# Minibinder substitutions against a Psychromonas N-acetyltransferase

The target is an N-acetyltransferase from Psychromonas, possibly one domain of it, and the binder is a 72-residue minibinder.

Target sequence: MLQLLKAKAYELKKLADFYAVCGYGGTFNSDDTVFYILQDNKLCAVVRIASEQGIPVLRGMQVLPHLRGQHIGKELLKYMMSKLSPNQLPCYCLPHSHLINFYGEAGFVIAEPSNTPEFLIKRKQSYLQQGLKIELMVKN

Starting binder, the first baseline: NRRAFSEEAVAAYGFAALPMKQLREHGIRSLRELKALTPEELRRRLGLDDSYEVVVEEGHEGQVSVRISRRR

In silico complex, binder last:
């Protein structure tokens, strides 16, 4: 049984512990909007929307390895998108290239460089220089 | 050498994950170096006996980690 939830401030420690389990080094800021899934009352997926230079950026999508490919990430992304306010759009993400279709099904498209904040373009470039296959996507 | 991962995490979740920061502390300093290792070479570099499996993962946001689990 899946429960889809928006995190309260006092829950952020357990969610940060989950990130550490997944090997994700990101942390929460007080103005992040964080969503998570419990499967049979056990934490199985987390994602957040950060505000970076006033720009909404989807970060930290993490799903337990044995649940990947079982639509858990899709359900979490769908839930998060249903909870965004109009001022949390456009929203950006920088997924690995193999995830383009995953985010595309939620309405993300490849971001046009001329309409994209420069700091995100530089971030993509930094990942590419490290040998990572990263795309820059936006949902309007 | 100190063990590279939490055995509690493996017991609780069936795996542990090492981000690049921890891999650098164990002498693996770049994604290129990591990708040049076979799973067996990587396992040995991390001091793991053959009861463990290791998988290199590239996740969301350019996350790179090594997932460690018990061999079935």
């Amino acid at each position: 049984m899946l429960q889809l939830l928006k995190a309260k401030a006092y829950e952020l420690k357990k969610l940060a512990d989950f990130y550490a389990v997944c090997g994700y080094g990101g942390t929460f800021n007080s103005d992040d909007t964080v969503f998570y899934i419990l499967q049979d009352n056990k934490l199985c997926a987390v994602v957040r929307i950060a505000s970076e230079q006033g720009i909404p950026v989807l970060r930290g999508m993490q799903v337990l390895p044995h649940l990947r490919g079982q639509h858990i990430g899709k359900e979490l992304l769908k839930y998060m998108m249903s909870k965004l306010s109009p001022n949390q759009l456009p929203c950006y993400c920088l997924p690995h290239s193999h995830l383009i279709n995953f985010y595309g099904e939620a309405g993300f498209v490849i971001a046009e460089p001329s309409n994209t904040p420069e700091f995100l373009i530089k971030r993509k470039q930094s990942y590419l220089q490290q040998g990572l296959k990263i795309e820059l996507m936006v949902k309007n | 050498n100190r063990r590279a991962f939490s055995e509690e995490a493996v017991a609780a979740y069936g795996f542990a994950a090492l981000p690049m920061k921890q891999l650098r502390e164990h002498g693996i300093r770049s994604l290129r170096e990591l990708k040049a290792l076979t799973p067996e070479e990587l396992r040995r570099r991390l001091g793991l006996d053959d009861s463990y499996e290791v998988v290199v993962e590239e996740g969301h946001e350019g996350q790179v980690s090594v997932r460690i689990s018990r061999r079935r």

Every structure and every ranking below is a computed prediction; no binding has been measured.

## Trial 1: H60I + E61M

This trial changes two neighboring loop residues of the binder, and the pair ranks far below the baseline. In the baseline, H60 lies against the target's M61, L99, F102 and Y103 and hydrogen-bonds to Y103. E61 forms a salt bridge with the target's R59, and its side chain also hydrogen-bonds to Y24 and to the backbone of G60. Neither new residue is placed with confidence. Isoleucine and methionine carry no charge and form no side-chain hydrogen bonds, so the likely cost is the lost polar pairing, though the trial cannot divide the blame between the two positions.

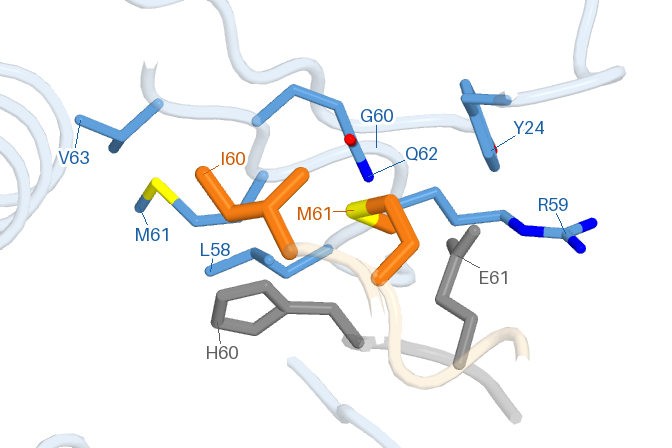
Close-up of H60I and E61M laid onto the earlier design's pose, with the old side chains gray, the new ones orange, and target residues including Y24, R59 and M61 blue. These views use one predicted model apiece and draw its polar contacts as dashes; the description keeps to bonds found in a majority of the models.

## Trial 2: Y13M + E61N

Substituting Y13 on the binder's first helix together with loop residue E61 scores far below the baseline. Y13 rests on the target's V21 and L64, while E61 has the contacts described in trial 1. The model gives no reliable placement for either replacement. Asparagine is polar but uncharged, so it cannot pair with R59 as glutamate does; that may be part of the drop. Methionine's share remains unknown.

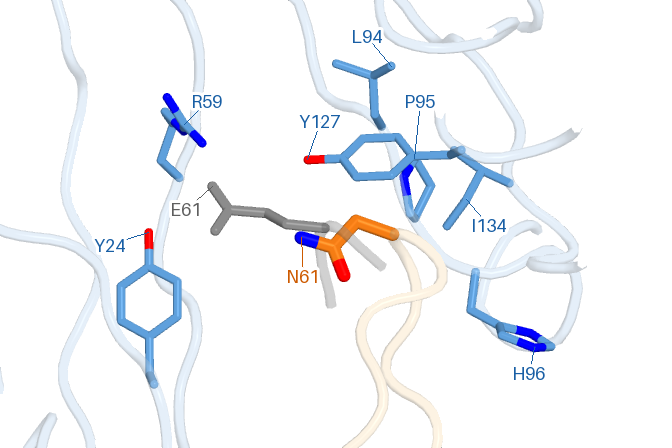
Close-up of E61N laid onto the earlier design's pose, with target residues including Y24, R59, H96 and Y127.

## Trial 3: Y13L + E61A

The same two positions change again, to leucine and alanine, and the result again ranks far lower. Leucine could in principle still offer V21 and L64 a greasy surface, but alanine leaves nothing to answer the charge of R59 or to hydrogen-bond to Y24. That loss is a plausible cause, not a proven one: both substitutions came together, and neither residue settles into a trustworthy position.

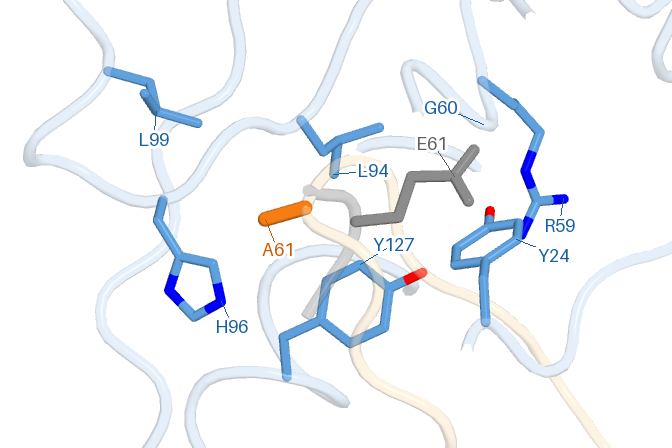
Close-up of E61A, with target residues including Y24, R59, G60 and Y127.

## Trial 4: F15Q + G62A

This pair, both in binder loops, scores below the baseline, by less than the pairs before it. F15 is buried against the target's V21, L64 and P65, a nonpolar patch. G62 has only marginal contact with L94, Y127, L132 and I134. The variant's interface is not modelled with confidence. Glutamine is polar where the surroundings are greasy, which probably hurts, but the added methyl group of alanine at 62 could contribute too.

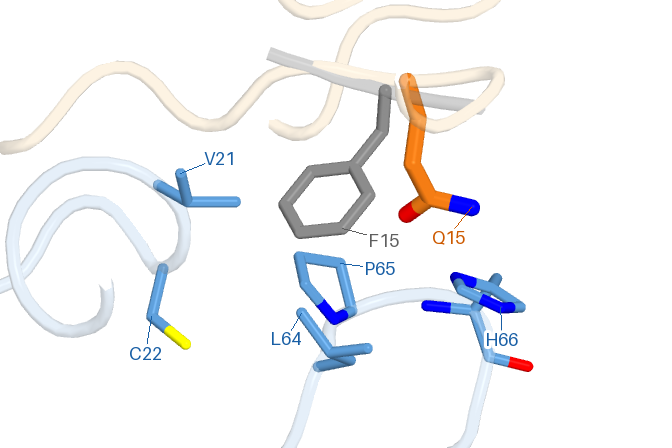
Close-up of F15Q, with target residues including V21, L64 and P65.

## Trial 5: A17P + E58Q

Changing A17, on the binder's first strand, along with loop residue E58 ranks far lower. A17 is a small residue set against the target's C22, and E58 hydrogen-bonds to H96 while also lying against it. Neither replacement has a dependable placement. Proline is rigid and a poor fit for most strands, so it is a reasonable suspect, but glutamine also removes a negative charge near H96, and the trial does not separate them.

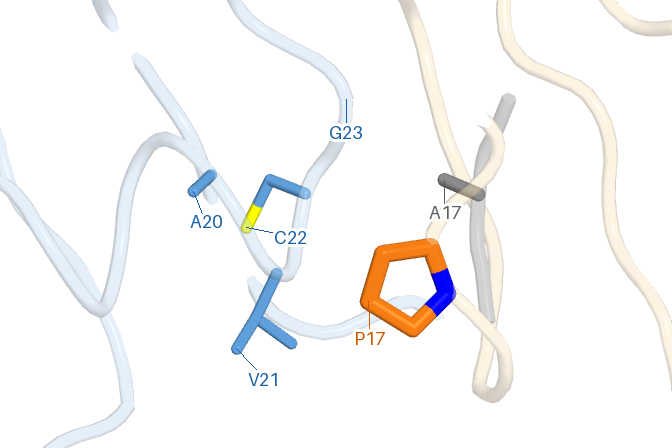
Close-up of A17P laid onto the earlier design's pose, with target residues A20, V21, C22 and G23.

## Trial 6: S65N

This single substitution on the binder's third strand ranks above the baseline. S65 has only slight contact with the target's C22 and G23. N65 reaches further: its side chain hydrogen-bonds to the backbone of C22 and lies against G23. Asparagine is longer than serine and keeps its polarity, which probably explains the gain. Because nothing else changed, the credit belongs to this position. N65 is carried forward, and the design with it becomes the baseline.

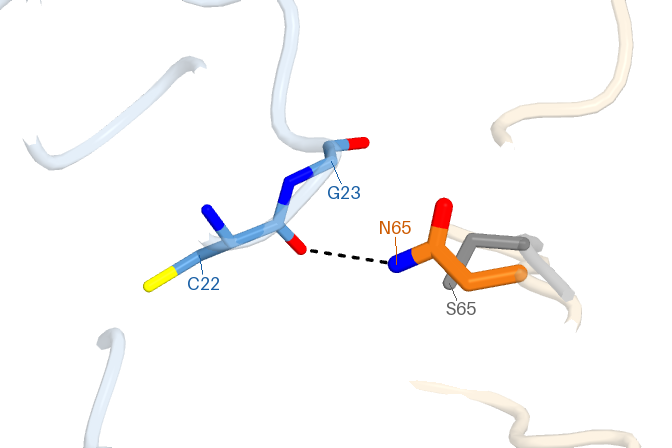
Close-up of S65N, with target residues C22 and G23.

## Trial 7: L31I + E57R

Here a third-helix residue and a second-strand residue change together, and the pair scores far below the baseline. L31 is packed against the target's G131 and L132, and E57 forms a salt bridge with R68. No confident arrangement is modelled for the variant. Arginine at 57 would put a positive charge opposite the positive R68, so repulsion is the likeliest problem. Isoleucine, close to leucine in size but different in shape, cannot be judged from this pair.

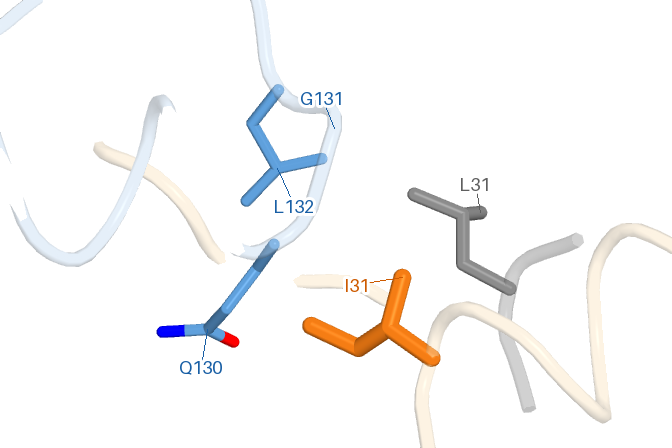
Close-up of L31I, with target residues Q130, G131 and L132.

## Trial 8: L31M + E58L

This pair also ranks lower, though not by as much as the previous one. M31 keeps only a faint touch on the target's L132 and loses the packing on G131. L58 still lies against H96 but gives up the hydrogen bond that E58 made there. Weaker packing at one site and a lost polar contact at the other both fit the result, and the pair leaves their shares open.

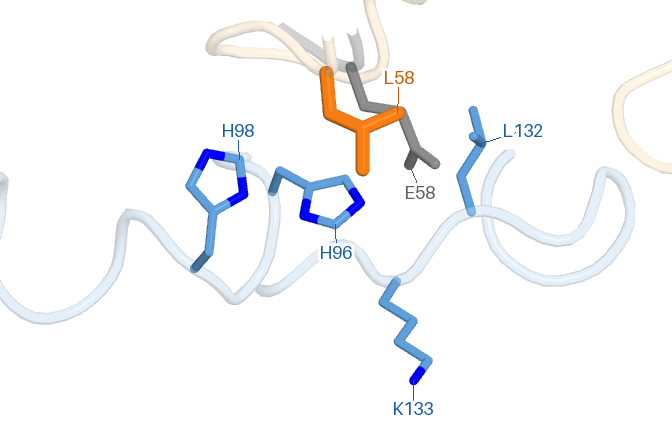
Close-up of E58L, with target residues H96, H98, L132 and K133.

## Trial 9: E61K + Q63E

Two loop substitutions that alter charge score far below the baseline. E61 still has its salt bridge with the target's R59, and Q63 hydrogen-bonds to Q62 and to the backbone of C22 while lying against Y24. The variant has no trustworthy pose. Lysine would set a positive charge against R59, so like-charge repulsion is the probable cause. Whether glutamate at 63 is harmful in its own right cannot be told here.

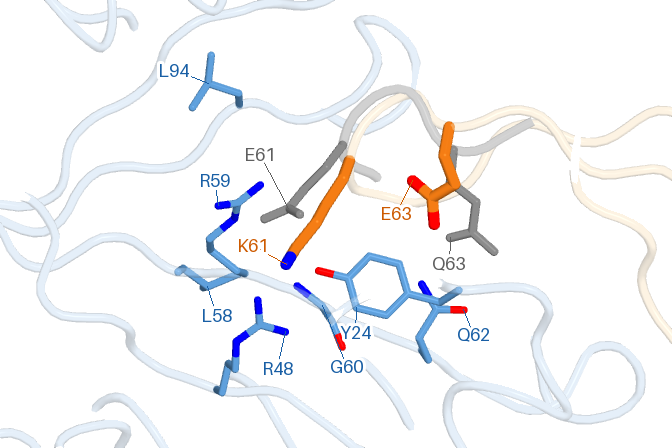
Close-up of E61K and Q63E laid onto the earlier design's pose, with target residues including Y24, R59, G60 and Q62.

## Trial 10: A17V + L31Y

This combination ranks far lower, even though both new residues keep their neighbors. V17 touches the target's C22 and adds G23, and Y31 still lies against G131 and L132. The one listed loss is elsewhere: Q63 no longer hydrogen-bonds to the backbone of C22. That seems too little to account for so large a drop, so the contacts leave this result largely unexplained.

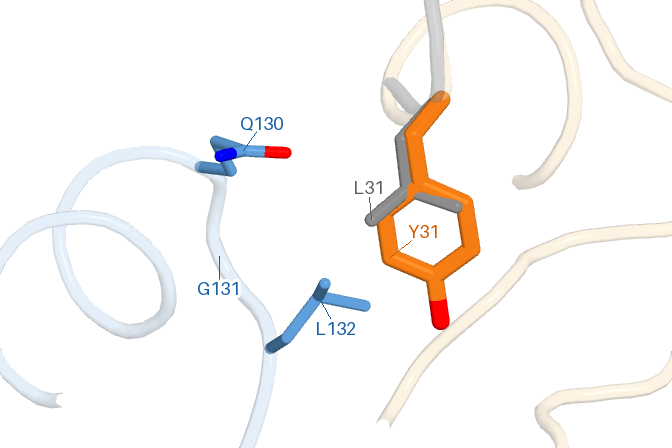
Close-up of L31Y, with target residues Q130, G131 and L132.

## Trial 11: H60Y + G62P

These two loop substitutions together score above the baseline. Y60 keeps contact with the target's M61 and F102 and gains V63 and R68, but it gives up L99 and the contacts H60 had with Y103 and H96. P62 now packs on Y127 and I134, where glycine had little to offer. Other contacts shift both ways: A9, Y13 and F15 gain some, while E58 loses its hydrogen bond to H96 and Q63 loses two contacts. Added nonpolar surface is a fair guess at the cause, but the pair shares the credit. Both substitutions are carried into the new baseline.

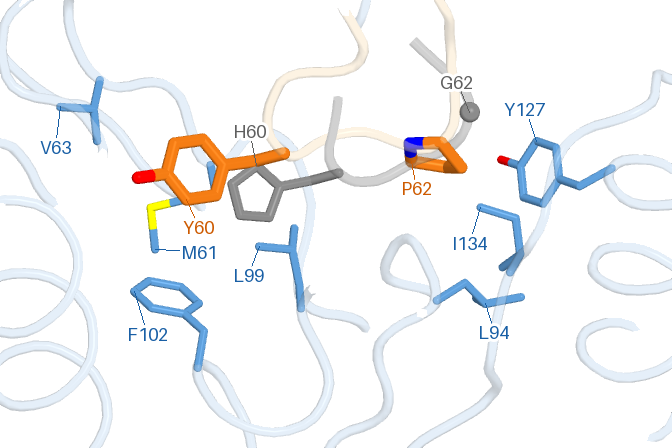
Close-up of H60Y and G62P, with target residues including M61, V63, F102, Y127 and I134.

## Trial 12: A17W

Tested alone, this strand substitution ranks far below the baseline. A17 pairs backbone to backbone with the target's V21 and sits on C22. W17 keeps neither contact and lies on G23 instead. Nearby, F15 loses C22, P19 loses G23, and E61 loses its salt bridge with R59, though it gains a hydrogen bond to Y24. Tryptophan is far larger than alanine, so it probably crowds a spot where the two chains run close together.

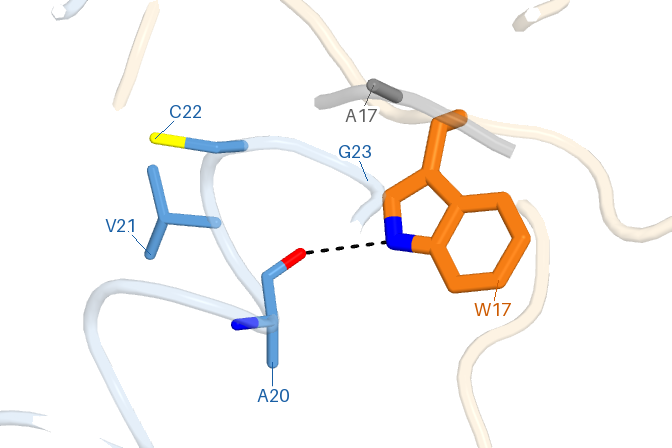
Close-up of A17W, with target residues A20, V21, C22 and G23.

## Trial 13: E57Y

This single second-strand substitution scores lower than the baseline. Y57 is not idle: it lies against the target's P65 and R68, and Y60 gains L99. But the salt bridge from E57 to R68 is gone, and A9, Y13 and F15 each lose a contact. The simplest reading is that packing by a neutral ring does not make up for the lost charge pairing with R68.

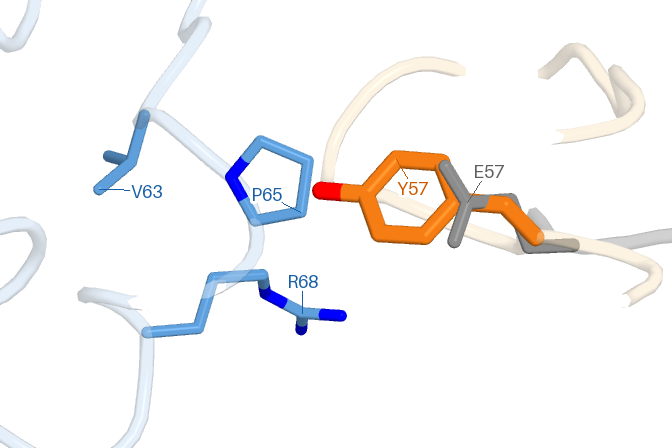
Close-up of E57Y, with target residues V63, P65 and R68.

## Trial 14: A9S + K35R

This pair, one residue on the first helix and one on the third, ranks above the baseline. S9 gives up A9's contact with the target's V21 and gains nothing steady. R35, by contrast, hydrogen-bonds to the backbone of G131, which K35 did not reach. E61 gains a hydrogen bond to Y24, while Y13, F15 and A17 each lose a contact. The new bond from R35 is the likelier source of the gain, but the two were never separated. Both stay, and this design becomes the baseline.

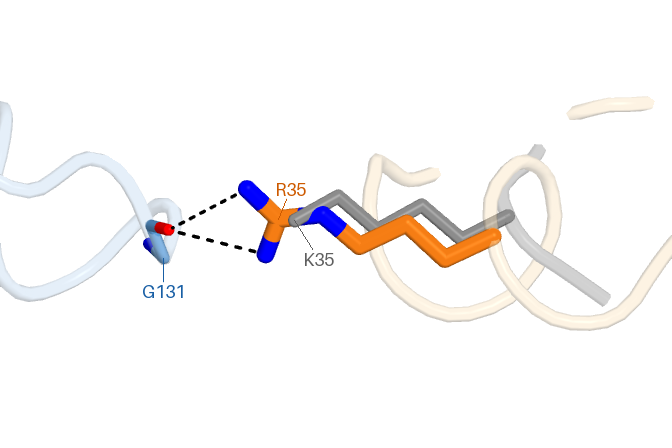
Close-up of K35R, with target residue G131.

## Trial 15: Y13I + P62F

This helix-and-loop pair scores far below the baseline. Y13 now contacts only the target's V21, and P62 packs on Y127 and I134. Neither replacement has a reliable modelled position. Both are nonpolar, so greasiness alone evidently does not satisfy these sites. Phenylalanine's extra bulk at 62 may be the trouble, but isoleucine at 13 is an equally open possibility.

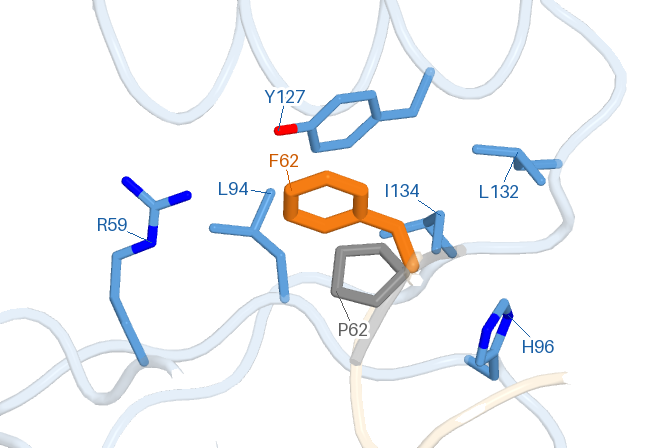
Close-up of P62F, with target residues including L94, Y127, L132 and I134.

## Trial 16: L31T

Changed by itself, L31 to threonine ranks lower. Leucine's packing on the target's G131 and L132 is replaced by a hydrogen bond to the backbone of Q130. Y13 gains L64 and Q63 gains Y24, while E58 loses its hydrogen bond to H98. Threonine is smaller and more polar, and the likely lesson is that one new hydrogen bond does not repay the lost nonpolar contact.

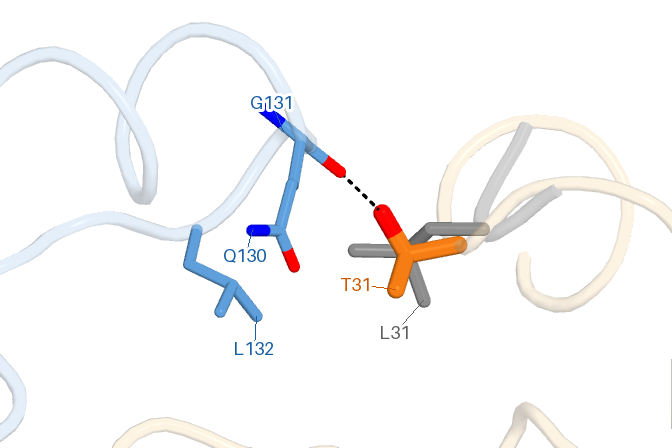
Close-up of L31T, with target residues Q130, G131 and L132.

## Trial 17: F15W + E57L

A loop substitution and a strand substitution together score far below the baseline. F15 packs on the target's V21, L64 and P65, and E57 holds its salt bridge with R68. The variant comes back without a dependable pose. Leucine cannot pair with R68, which probably costs something. Tryptophan stays aromatic but is larger than phenylalanine, and its own effect is hidden by the pairing.

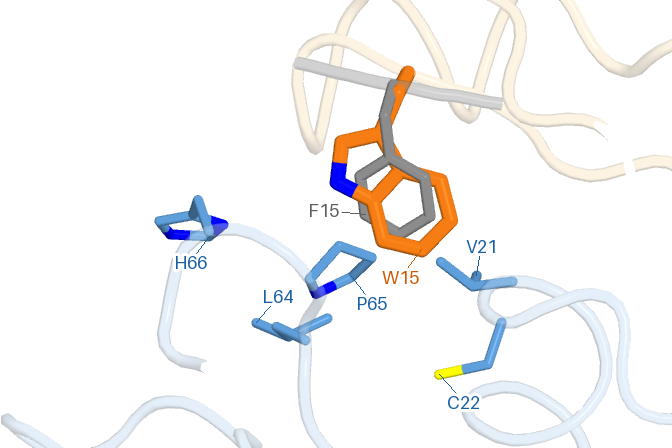
Close-up of F15W, with target residues including V21, L64 and P65.

## Trial 18: E61D

This substitution keeps the negative charge and still ranks below the baseline. D61 retains its packing on the target's Y24, its side-chain hydrogen bond to the backbone of G60 and its backbone hydrogen bond to H96. It loses the hydrogen bond to Y24 and the packing on G60. Around it, Q63 trades its bond to the backbone of G23 for contacts with Y24 and Q62, and N65 gains G23. Aspartate is one carbon shorter than glutamate, so reach is the probable shortfall.

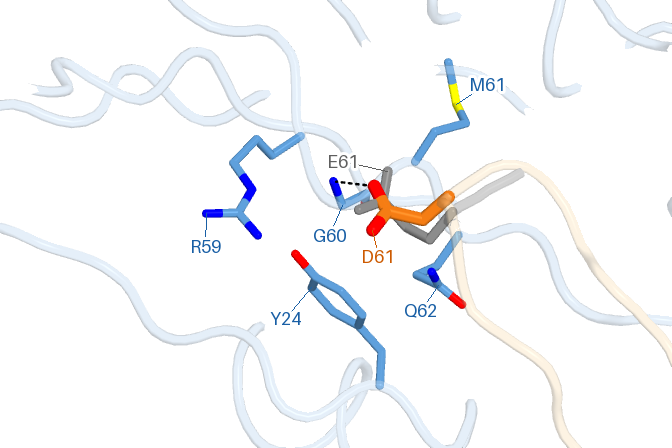
Close-up of E61D, with target residues including Y24, R59, G60 and Q62.

## Trial 19: R35K + E61P

This pair scores lower than the baseline. K35 has only slight contact with the target's G131, without the hydrogen bond R35 made. P61 loses the polar contacts of E61 and packs instead on P95, H96, Y127 and I134. The whole pose shifts, with Y60 leaving V63 and F102 and new backbone hydrogen bonds to H96 forming from E58 and G59. The loss of glutamate's polar contacts is a plausible cause, but the shift and the second substitution blur it.

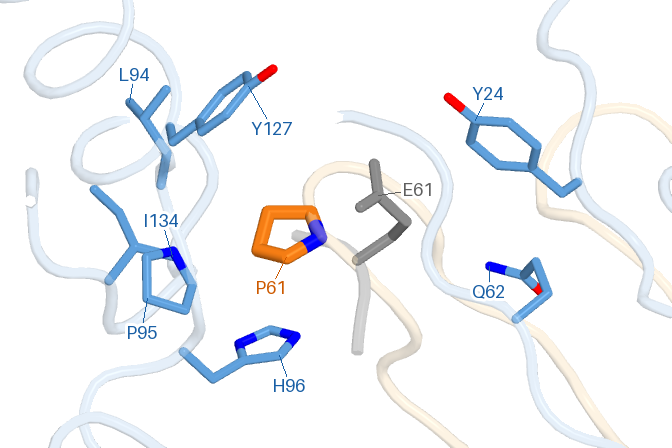
Close-up of E61P, with target residues including Y24, P95, H96, Y127 and I134.

## The best design

The best design is the baseline set in trial 14. It carries A9S, K35R, H60Y, G62P and S65N, and it ranks far above the starting binder.

Final binder: NRRAFSEESVAAYGFAALPMKQLREHGIRSLRELRALTPEELRRRLGLDDSYEVVVEEGYEPQVNVRISRRR

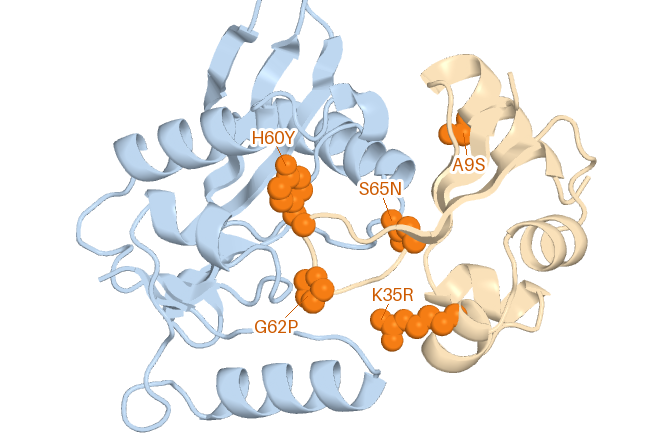
The whole final complex, with the target pale blue, the binder pale orange, and the side chains that differ from the start shown as orange spheres.

## What this target wants from a binder

The predictions favor a negative charge of the right length at position 61. Every replacement there ranks lower, and aspartate, tested alone, shows that charge without reach is not enough. In the final model, E61 bonds to the target's Y24 and to the backbone of G60. Position 57 also favors glutamate, facing R68: tyrosine alone ranks lower, and arginine and leucine sit in pairs that fall far.

Nonpolar contact matters at the edges. L31 suits G131 and L132, with threonine the only replacement tested alone. F15 faces V21, L64 and P65, and Y13 faces V21; their replacements all fail in pairs, so keeping the original residues is the cautious choice. Position 17 favors a small residue, since tryptophan alone ranks far lower and valine and proline fall in company.

Short polar reaches to the target's backbone look useful. N65, bonding to C22, is the one gain pinned to a single substitution. R35, bonding to G131, is promising but arrived with A9S. Y60 and P62 likewise succeeded only as a pair, against M61, V63 and F102 on one side and Y127 and I134 on the other.

What to avoid, on these predictions, is positive charge facing R59 or R68, bulk at position 17, and trading the polar contacts of E61 for greasy ones. Preserved contacts are no guarantee either: A17V + L31Y kept nearly all of them and still ranked far lower.